The target was a bacterial protein containing a DUF736 domain. Its binding site lay across several β-strands and their adjoining loops, where hydrophobic side chains sat among polar and charged ones.

Target sequence: MATIGTFTSTENGFTGSIRTLALNVKARISRVENPSDKGPQFRVYAGSVELGAAWQKTSEQGRDYLSVKLDDPSFPAPIYATLAEVEGEDGLQLIWSRPNRD

Starting antibody Fv: VH: EVQLVQSGAEVKKPGSSVKVSCKASGYSFSNSAISWVRQAPGQGLEWMGEISLKYNSTYYAQKFQGRVTITADESTSTAYMELSSLRSEDTAVYYCARRELGDDNFFYWGQGTLVTVSS VL: NFMLTQPHSVSESPGKTVTISCTRSSGSIKIQGVQWYQQRPGSAPTTVIYRNDERPSGVPDRFSGSIDSSSNSASLTISGLKTEDEADYYCQSINPFTMIWVFGGGTKLTVL

Backbone model:
């Protein structure tokens, strides 16, 4: 698991940055107007480029977070991450985890 | 100066609907969010929902989902809250509150509107 | 969602100091922020503290806010109590993932 971004809340979602070996961008996570029941509640942008989407989730301990999927034609595979609070850190952290399931 | 002026008190029968207005002045309406908060007699403050005018987005507390509709008219700088299927426990003072842009969490409150639901 | 828990009532004598607590059940109260509102009988609420510890213009500096990260709680402290401080006090915070605002249950301050 690794932190690949740091975000703060805004009136319409979150703003911050995403940093990996291949990606170093300012990003916005913007709330979708009138989302469908199963569709994402947020979309992720870097400038005019749509990088992905996010779904609001609640952990077993009752903590809310976003499940984030980033995907772009320049990526060899989608990036899956969680936007959540981390104890001891300021702001919200975008935490990458490699999927372990087949 | 931000001013929020709400419509007058209303008396309603159970099963009907009420629509309370909240006219904003002294600030850019399009760069604000308007929340609705109610207070039953002798009770605490209860957040009902909010419209974000900058992003044209609406949010509702789960308790009111399906019964409340929050709208706005930018040409008149007026927000509206409509609560349907009224019951006696909906008797309360209904406040609108504007969030100040740049200080996202600071509410400026209207004077309140008493809605009484009685048979 | 989360809850904000406040004591039901507190009392203290004029000139003294009172502290009203507000504990958030989940999510960091520090990161997500807390506001405090004063409500006198028959009146709309007014903001006395926002963004944890900031005072709006016109609010006396005897009103202060603080955060205890270890207990995930906020405190409103009123020093030099005056009889006009007798009111109900509410804390408020947000869930930024759902854009849901939550008020605490309120605390009645009596100035004896």
């Amino acid at each position: 698991m690794a932190t690949i971004g740091t975000f703060t809340s805004t009136e319409n979602g979150f703003t911050g940055s995403i940093r990996t070996l291949a990606l170093n961008v300012k990003a916005r996570i913007s709330r979708v107007e009138n989302p469908s029941d199963k569709g994402p509640q947020f979309r992720v942008y870097a400038g005019s480029v749509e990088l992905g989407a996010a779904w609001q989730k609640t952990s077993e301990q009752g903590r809310d977070y976003l499940s984030v999927k980033l995907d772009d034609p320049s990526f060899p595979a989608p990036i899956y991450a969680t936007l959540a609070e981390v104890e001891g850190e300021d702001g919200l952290q975008l935490i990458w985890s490699r999927p372990n399931r087949d | 100066e931000v001013q929020l002026v709400q419509s007058g008190a209303e008396v309603k029968k159970p099963g009907s609907s009420v629509k309370v207005s909240c006219k904003a002045s002294g600030y850019s309406f399009s760069n604000s969010a308007i929340s609705w908060v109610r207070q039953a007699p002798g009770q605490g403050l209860e957040w009902m929902g909010e419209i974000s005018l900058k992003y044209n987005s609406t949010y509702y507390a789960q308790k009111f989902q399906g019964r409340v509709t929050i709208t706005a008219d930018e040409s008149t700088s007026t927000a509206y809250m409509e609560l349907s299927s009224l019951r006696s426990e909906d008797t309360a003072v209904y406040y609108c509150a504007r969030r100040e842009l740049g200080d996202d969490n600071f509410f400026y409150w209207g004077q309140g509107t008493l809605v009484t639901v009685s048979s | 969602n989360f809850m904000l828990t406040q004591p039901h009532s507190v009392s203290e004598s004029p000139g003294k100091t009172v502290t009203i607590s507000c504990t958030r059940s989940s999510g960091s109260i520090k990161i997500q922020g807390v506001q405090w509102y004063q409500q006198r009988p028959g009146s709309a609420p007014t903001t006395v503290i926002y963004r944890n510890d900031e005072r709006p213009s016109g609010v006396p500096d005897r009103f202060s806010g603080s955060i205890d990260s270890s207990s995930n709680s906020a405190s409103l402290t009123i020093s030099g109590l005056k009889t006009e401080d007798e009111a109900d006090y509410y804390c408020q915070s947000i869930n930024p993932f759902t854009m849901i605002w939550v008020f605490g249950g309120g605390t009645k301050l009596t100035v004896l």

Residues are numbered sequentially along each chain, and those of the antibody are marked VH or VL. All structures and binding effects were computed rather than measured, so experiments might show something different.

In the starting complex, VL F97 in CDR-L3 rested against target F14, D64, Y65, L66, L83 and L92. CDR-L1 formed hydrogen bonds with target E85, while VH Y55 and VH L101 lay against target E11.

## Variant 1: VL S28D/F97G

VL S28D/F97G was predicted to weaken binding relative to the starting design, which remained the running best. The variant could not be placed reliably on the target. Glycine removed the ring that had covered target F14, L66 and L92, and aspartate put a negative charge where the VL S28 backbone had bonded to target E85. Either lost packing or repulsion could have been responsible.

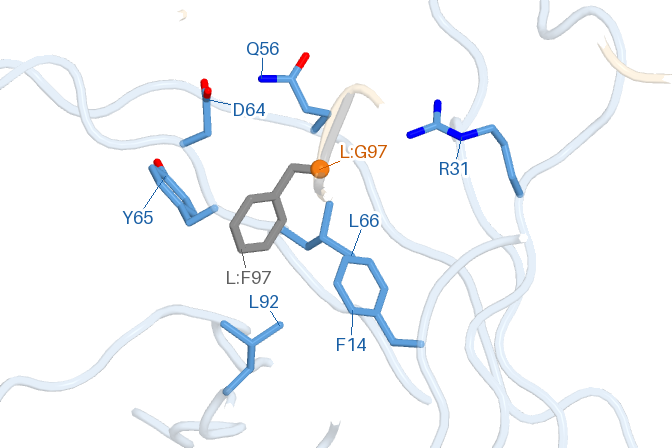
VL F97G is overlaid on the earlier pose near target F14, L66 and L92, with the old side chain gray, the new residue orange and target residues blue. Each close-up shows one of several predicted models, with close polar atoms joined by dashes; the description keeps to bonds found in a majority of the models.

## Variant 2: VH S52N/VL K30R

The calculation strongly favored VH S52N/VL K30R, and both replacements were carried forward. Neither original residue had made a lasting target contact. Now VH N52 hydrogen-bonded to target E11, and VL R30 formed a salt bridge with target D90. VH R99 also paired with E11, while contacts between VH N56 and target E33, and between VL I31 and target G91, disappeared. Better engagement of the acidic loops probably outweighed these losses.

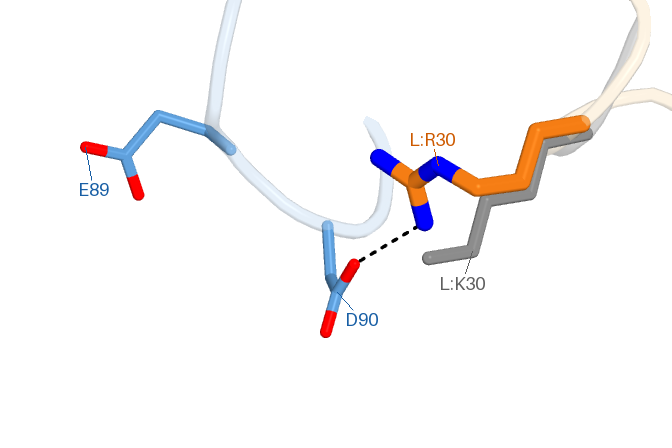
VL K30R is shown beside target E89 and D90.

## Variant 3: VL R30F/M99D

VL R30F/M99D was expected to be a much weaker binder than the running best, and it yielded no dependable pose. Phenylalanine could not reproduce the salt bridge from VL R30 to target D90. VL M99 had packed against target R31, and although aspartate offered that arginine a complementary charge, any such benefit failed to rescue the pair.

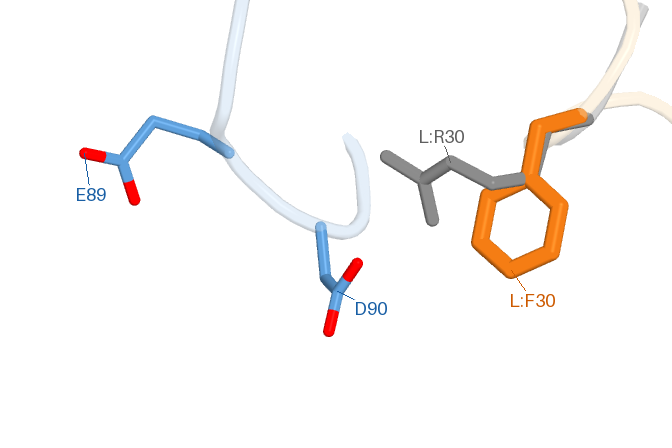
VL R30F is superimposed on the earlier pose, next to target E89 and D90.

## Variant 4: VH Y55K

VH Y55K left predicted binding essentially unchanged and was not adopted. The CDR-H2 tyrosine had lain against target E11 and N12, whereas lysine leaned on target E33 and approached the like charge of target R31. Elsewhere, VL I31 settled against target G91 and VL T98 against target Q56. Gains and losses apparently balanced, suggesting that this ring was dispensable.

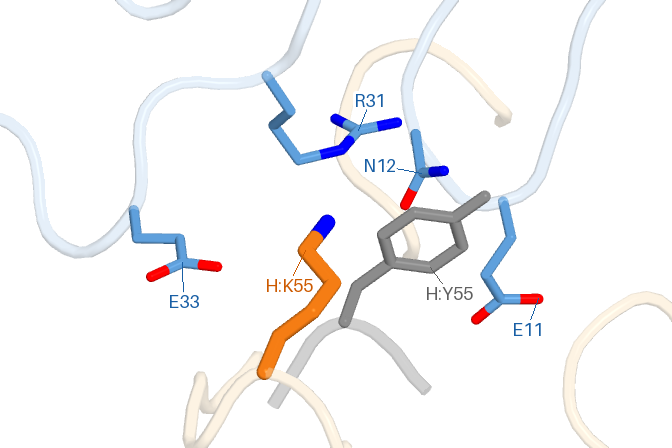
VH Y55K appears with target E11, N12, R31 and E33.

## Variant 5: VL F97M

With VL F97M the modelled interface deteriorated, so phenylalanine stayed. Methionine covered much of the same patch, including target F14, L66 and L92, but the backbone hydrogen bonds from VL positions 96 and 97 to target R31 were lost. So were the bonds from VL S28 and Q32 to target E85. New contacts, including a backbone bond from VL P96 to target S9, did not compensate. The rigid ring may have seated the surrounding loops better than a flexible chain could.

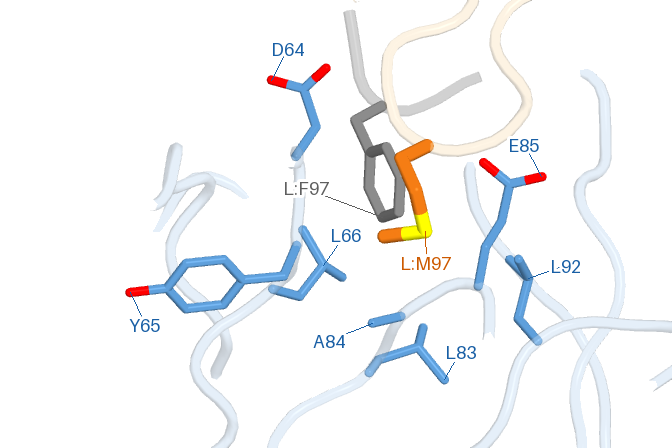
VL F97M is shown among target D64, Y65, L66, L83, A84, E85 and L92.

## Variant 6: VH L101R/VL N95H

VH L101R/VL N95H was strongly disfavored by the calculation. In the running best, VH L101 packed against target E11 and VL N95 hydrogen-bonded to target D64. Arginine might have seemed suited to the glutamate, but both replacements added bulk at established contacts. Crowding was one possible cause, although the variant's placement was too uncertain to show it.

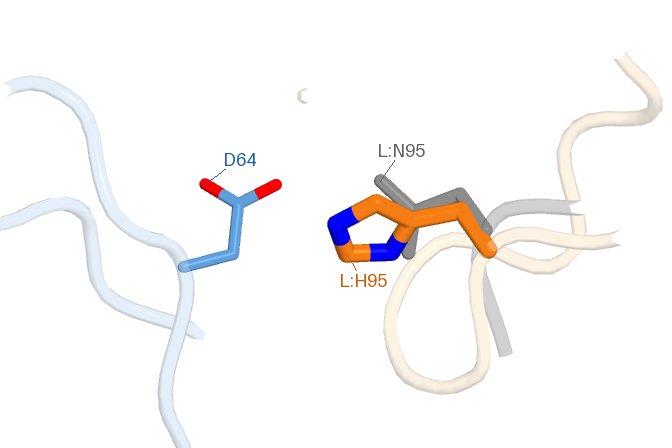
VL N95H is drawn with target D64.

## Variant 7: VH Y59K/VL I31Y

VH Y59K/VL I31Y was predicted to weaken binding greatly. Lysine kept the former tyrosine's contact with target R31 but brought positive charges together. VL I31 had only grazed target E89 and G91, and its replacement packed against and hydrogen-bonded to target D90. Meanwhile, the bonds from VH N52 to target E11, VL Q32 to target E85 and VL P96 to target R31 vanished. The local gain seemed to come at the expense of the wider fit.

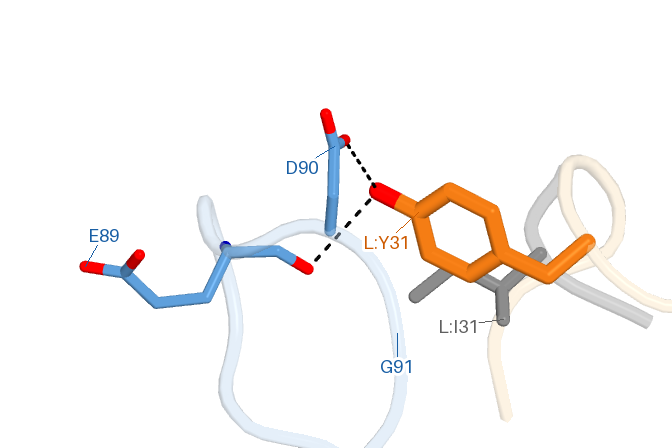
VL I31Y appears beside target E89, D90 and G91.

## Variant 8: VL R30K/M99A

The calculation disfavored VL R30K/M99A relative to the running best. Lysine preserved the charge at VL position 30 but did not hold target D90, suggesting that arginine's reach and broad guanidinium group mattered. Alanine gave up most of the packing of VL M99 against target R31. Either loss could have contributed, despite a new contact between VL T98 and target Q56.

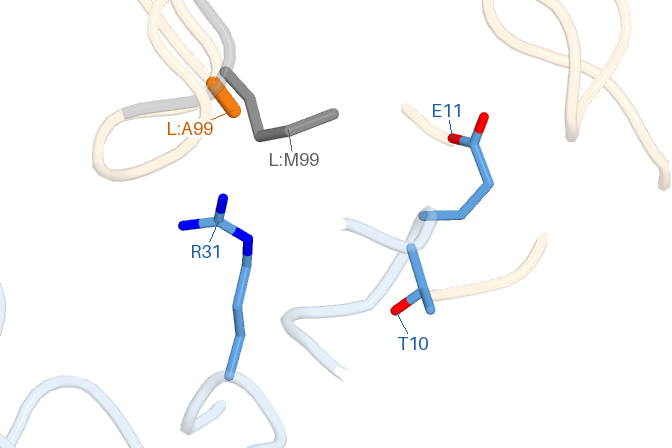
VL M99A is shown with target T10, E11 and R31.

## Variant 9: VH F107D

VH F107D was predicted to strengthen binding and joined VH S52N/VL K30R in the running best. Neither phenylalanine nor aspartate at this CDR-H3 position made persistent contact with the target, so the contacts did not explain the gain. An indirect effect on loop conformation was possible.

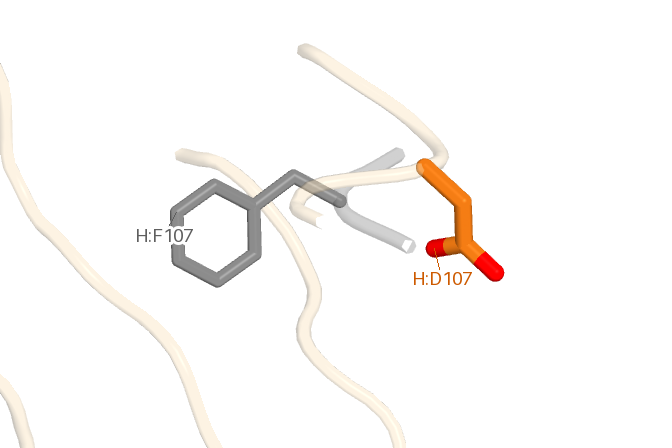
VH F107D is shown with no target residue near enough to draw.

## Variant 10: VH Y55H/VL G27I

The modelled interface deteriorated sharply with VH Y55H/VL G27I. Histidine merely brushed target N12 and E33, where tyrosine had packed against E11 and N12. VL position 27 stayed at the fringe of target E85, but VL Q32 switched its hydrogen bond from E85 to target S9, and VL I31 met target L92. Since VH Y55K had been tolerated, a CDR-L1 rearrangement on losing glycine was a plausible cause, though histidine could not be excluded.

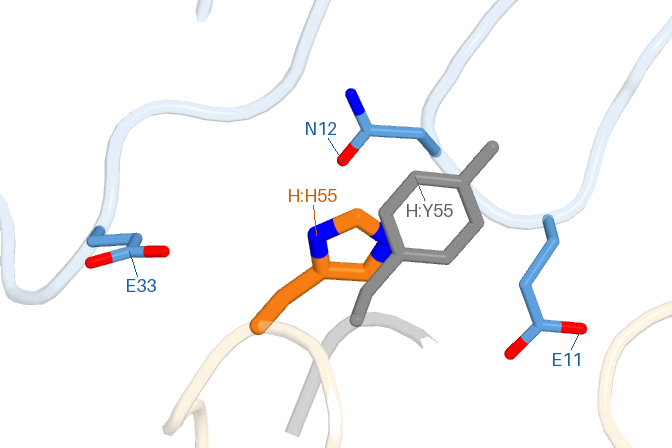
VH Y55H is drawn near target E11, N12 and E33.

## Variant 11: VH Y59F/VL R30L

A much weaker binder was expected from VH Y59F/VL R30L. Phenylalanine still lay against target R31, as tyrosine had. Leucine, however, lost both the arginine's salt bridge to target D90 and its hydrogen bond to the backbone of target E89, and VL I31 left target E85. This pointed toward VL R30L, although the missing tyrosine hydroxyl was not tested alone.

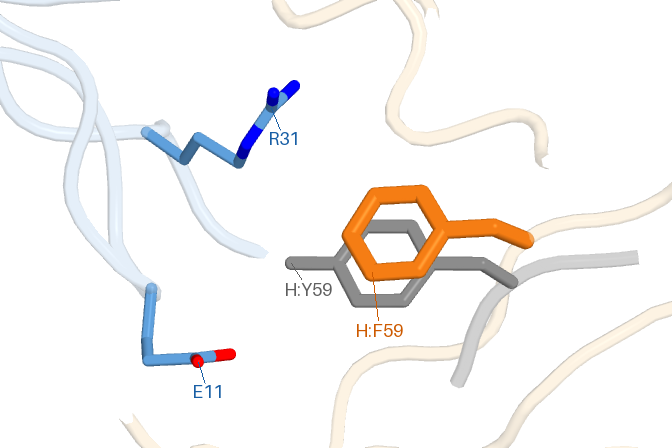
VH Y59F appears with target E11 and R31.

## Variant 12: VH N52Y/VL S26A

VH N52Y/VL S26A was heavily disfavored by the calculation, and no trustworthy arrangement of the complex emerged. The replacements removed the amide that had bonded to target E11 and the hydroxyl that had bonded to the backbone of target G62. Tyrosine may also have been too large for the space beside E11.

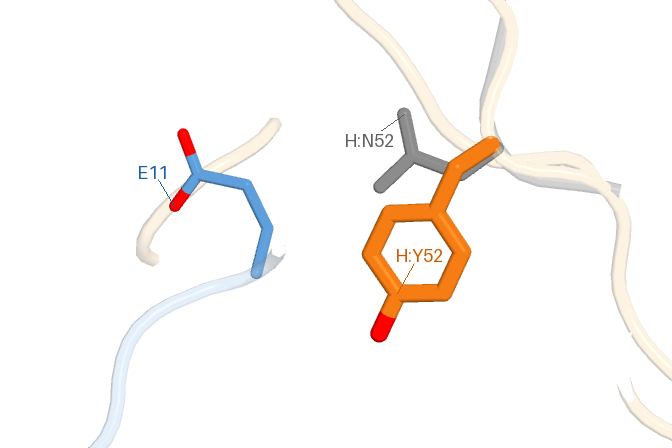
VH N52Y is shown with target E11.

## Variant 13: VL P96I/W101Y

The modelled interface improved with VL P96I/W101Y, and both replacements entered the running best. Isoleucine kept the proline's backbone hydrogen bond to target R31 and added packing against target S9, F14 and L92. Neither tryptophan nor tyrosine at VL position 101 engaged the target steadily. Fuller coverage of the hydrophobic patch was the likelier explanation, but the two effects were not separated.

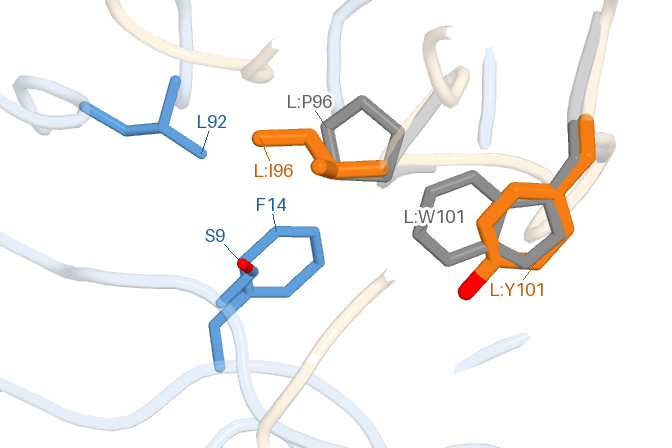
VL P96I/W101Y is drawn with target S9, F14 and L92.

## Variant 14: VL F97H/T98S

VL F97H/T98S was predicted to weaken binding severely, and its position on the target remained unresolved. VL F97 had covered target F14, Y65, L66 and L92, whereas VL T98 had only skimmed target R31 and Q56. The smaller, more polar histidine ring probably suited the hydrophobic patch poorly, in keeping with the other replacements of this phenylalanine.

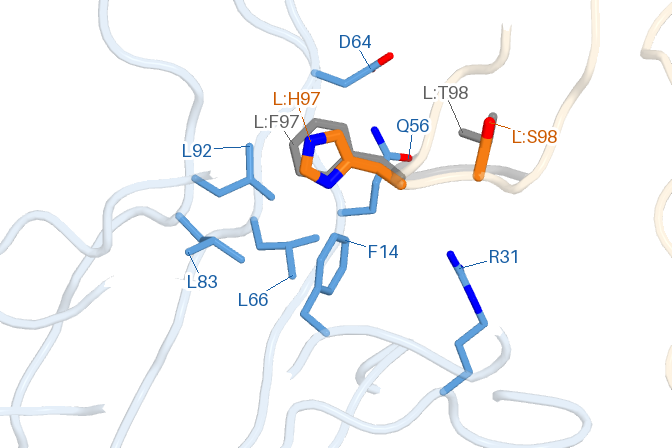
VL F97H/T98S is laid over the earlier pose, among target residues including F14, R31, Q56, L66 and L92.

## Variant 15: VL N95H/I96A

Compared with the running best, VL N95H/I96A was expected to be a far weaker binder. Histidine retained the asparagine's hydrogen bond to target D64 and also packed against it. Alanine kept the backbone bond to target R31 but no longer reached target S9, F14 or L92. Lost packing offered a ready explanation, yet VL N95H had also been part of a strongly disfavored pair earlier and may have carried its own cost.

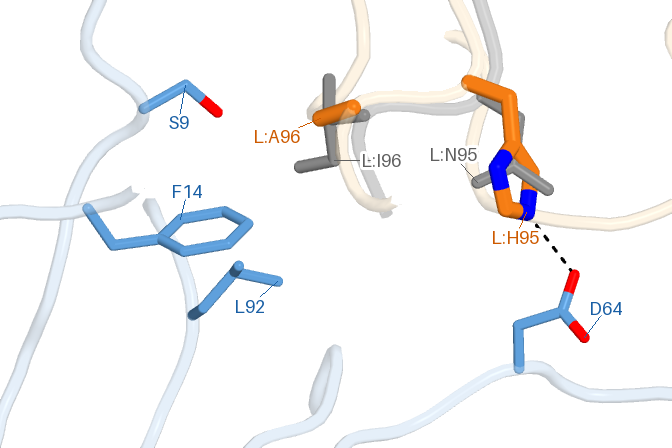
VL N95H/I96A appears beside target S9, F14, D64 and L92.

## Variant 16: VH D103N/VL S26L

The calculation was indifferent to VH D103N/VL S26L, and the running best stood. VH position 103 remained at the margin of target E11 whether charged or neutral. Leucine packed against target G62, which serine had scarcely reached in the running best. Both positions appeared peripheral, although opposing effects could have cancelled.

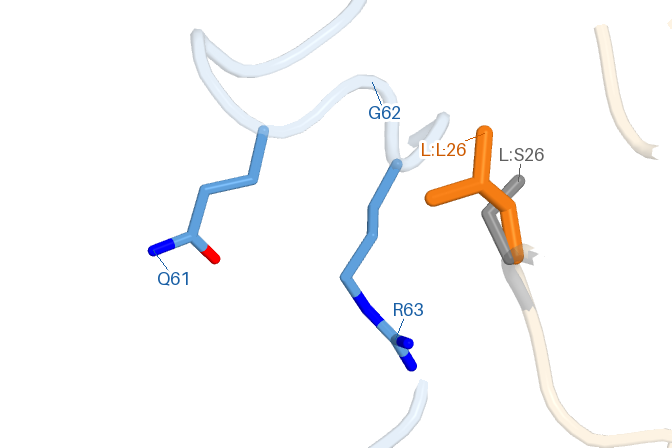
VL S26L is shown next to target Q61, G62 and R63.

## The resulting design and the target's preferences

The best design overall was variant 13, which carried VH S52N/F107D and VL K30R/P96I/W101Y. It was expected to be a far stronger binder than the starting Fv.

Final sequences: VH: EVQLVQSGAEVKKPGSSVKVSCKASGYSFSNSAISWVRQAPGQGLEWMGEINLKYNSTYYAQKFQGRVTITADESTSTAYMELSSLRSEDTAVYYCARRELGDDNFDYWGQGTLVTVSS VL: NFMLTQPHSVSESPGKTVTISCTRSSGSIRIQGVQWYQQRPGSAPTTVIYRNDERPSGVPDRFSGSIDSSSNSASLTISGLKTEDEADYYCQSINIFTMIYVFGGGTKLTVL

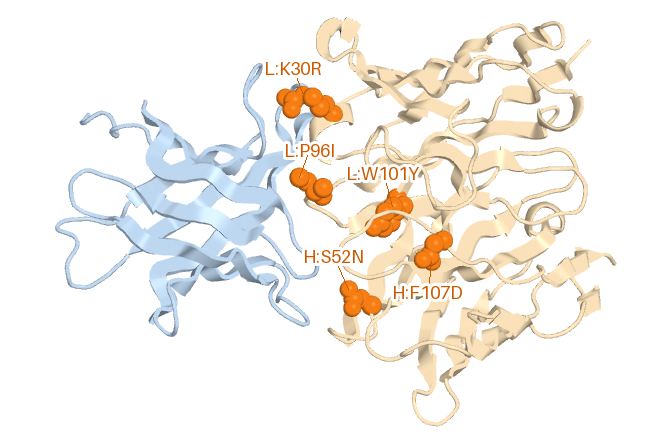
The whole final complex is shown with the target pale blue, the binder pale orange and the side chains that differ from the start as orange spheres.

The predictions favored a hydrophobic CDR-L3 tip on the target's strands, with phenylalanine at VL 97 and a branched aliphatic side chain at VL 96. Together these covered target F14, L66 and L92 while their backbone bonded to target R31. Beside them, the amide of VL N95 met target D64 and the methionine at VL 99 lay against R31.

Around this core, the favored designs supplied the acidic loops with hydrogen-bond donors and positive charge. VL R30 engaged target E89 and D90, VL Q32 and the VL S28 backbone held target E85, and VH N52 and R99 bound target E11, flanked by VH L101. Aspartate was preferred at VH 107 for reasons the contacts did not reveal.

The calculation argued against replacing VL F97, even with methionine, or giving up VL R30, even for lysine. It also disfavored variants with added bulk at VH 52, VL 27 or VL 95, a small side chain at VL 96, or lysine at VH 59 beside target R31. Except for VL F97M, these warnings rested on paired replacements and were less certain for any single position.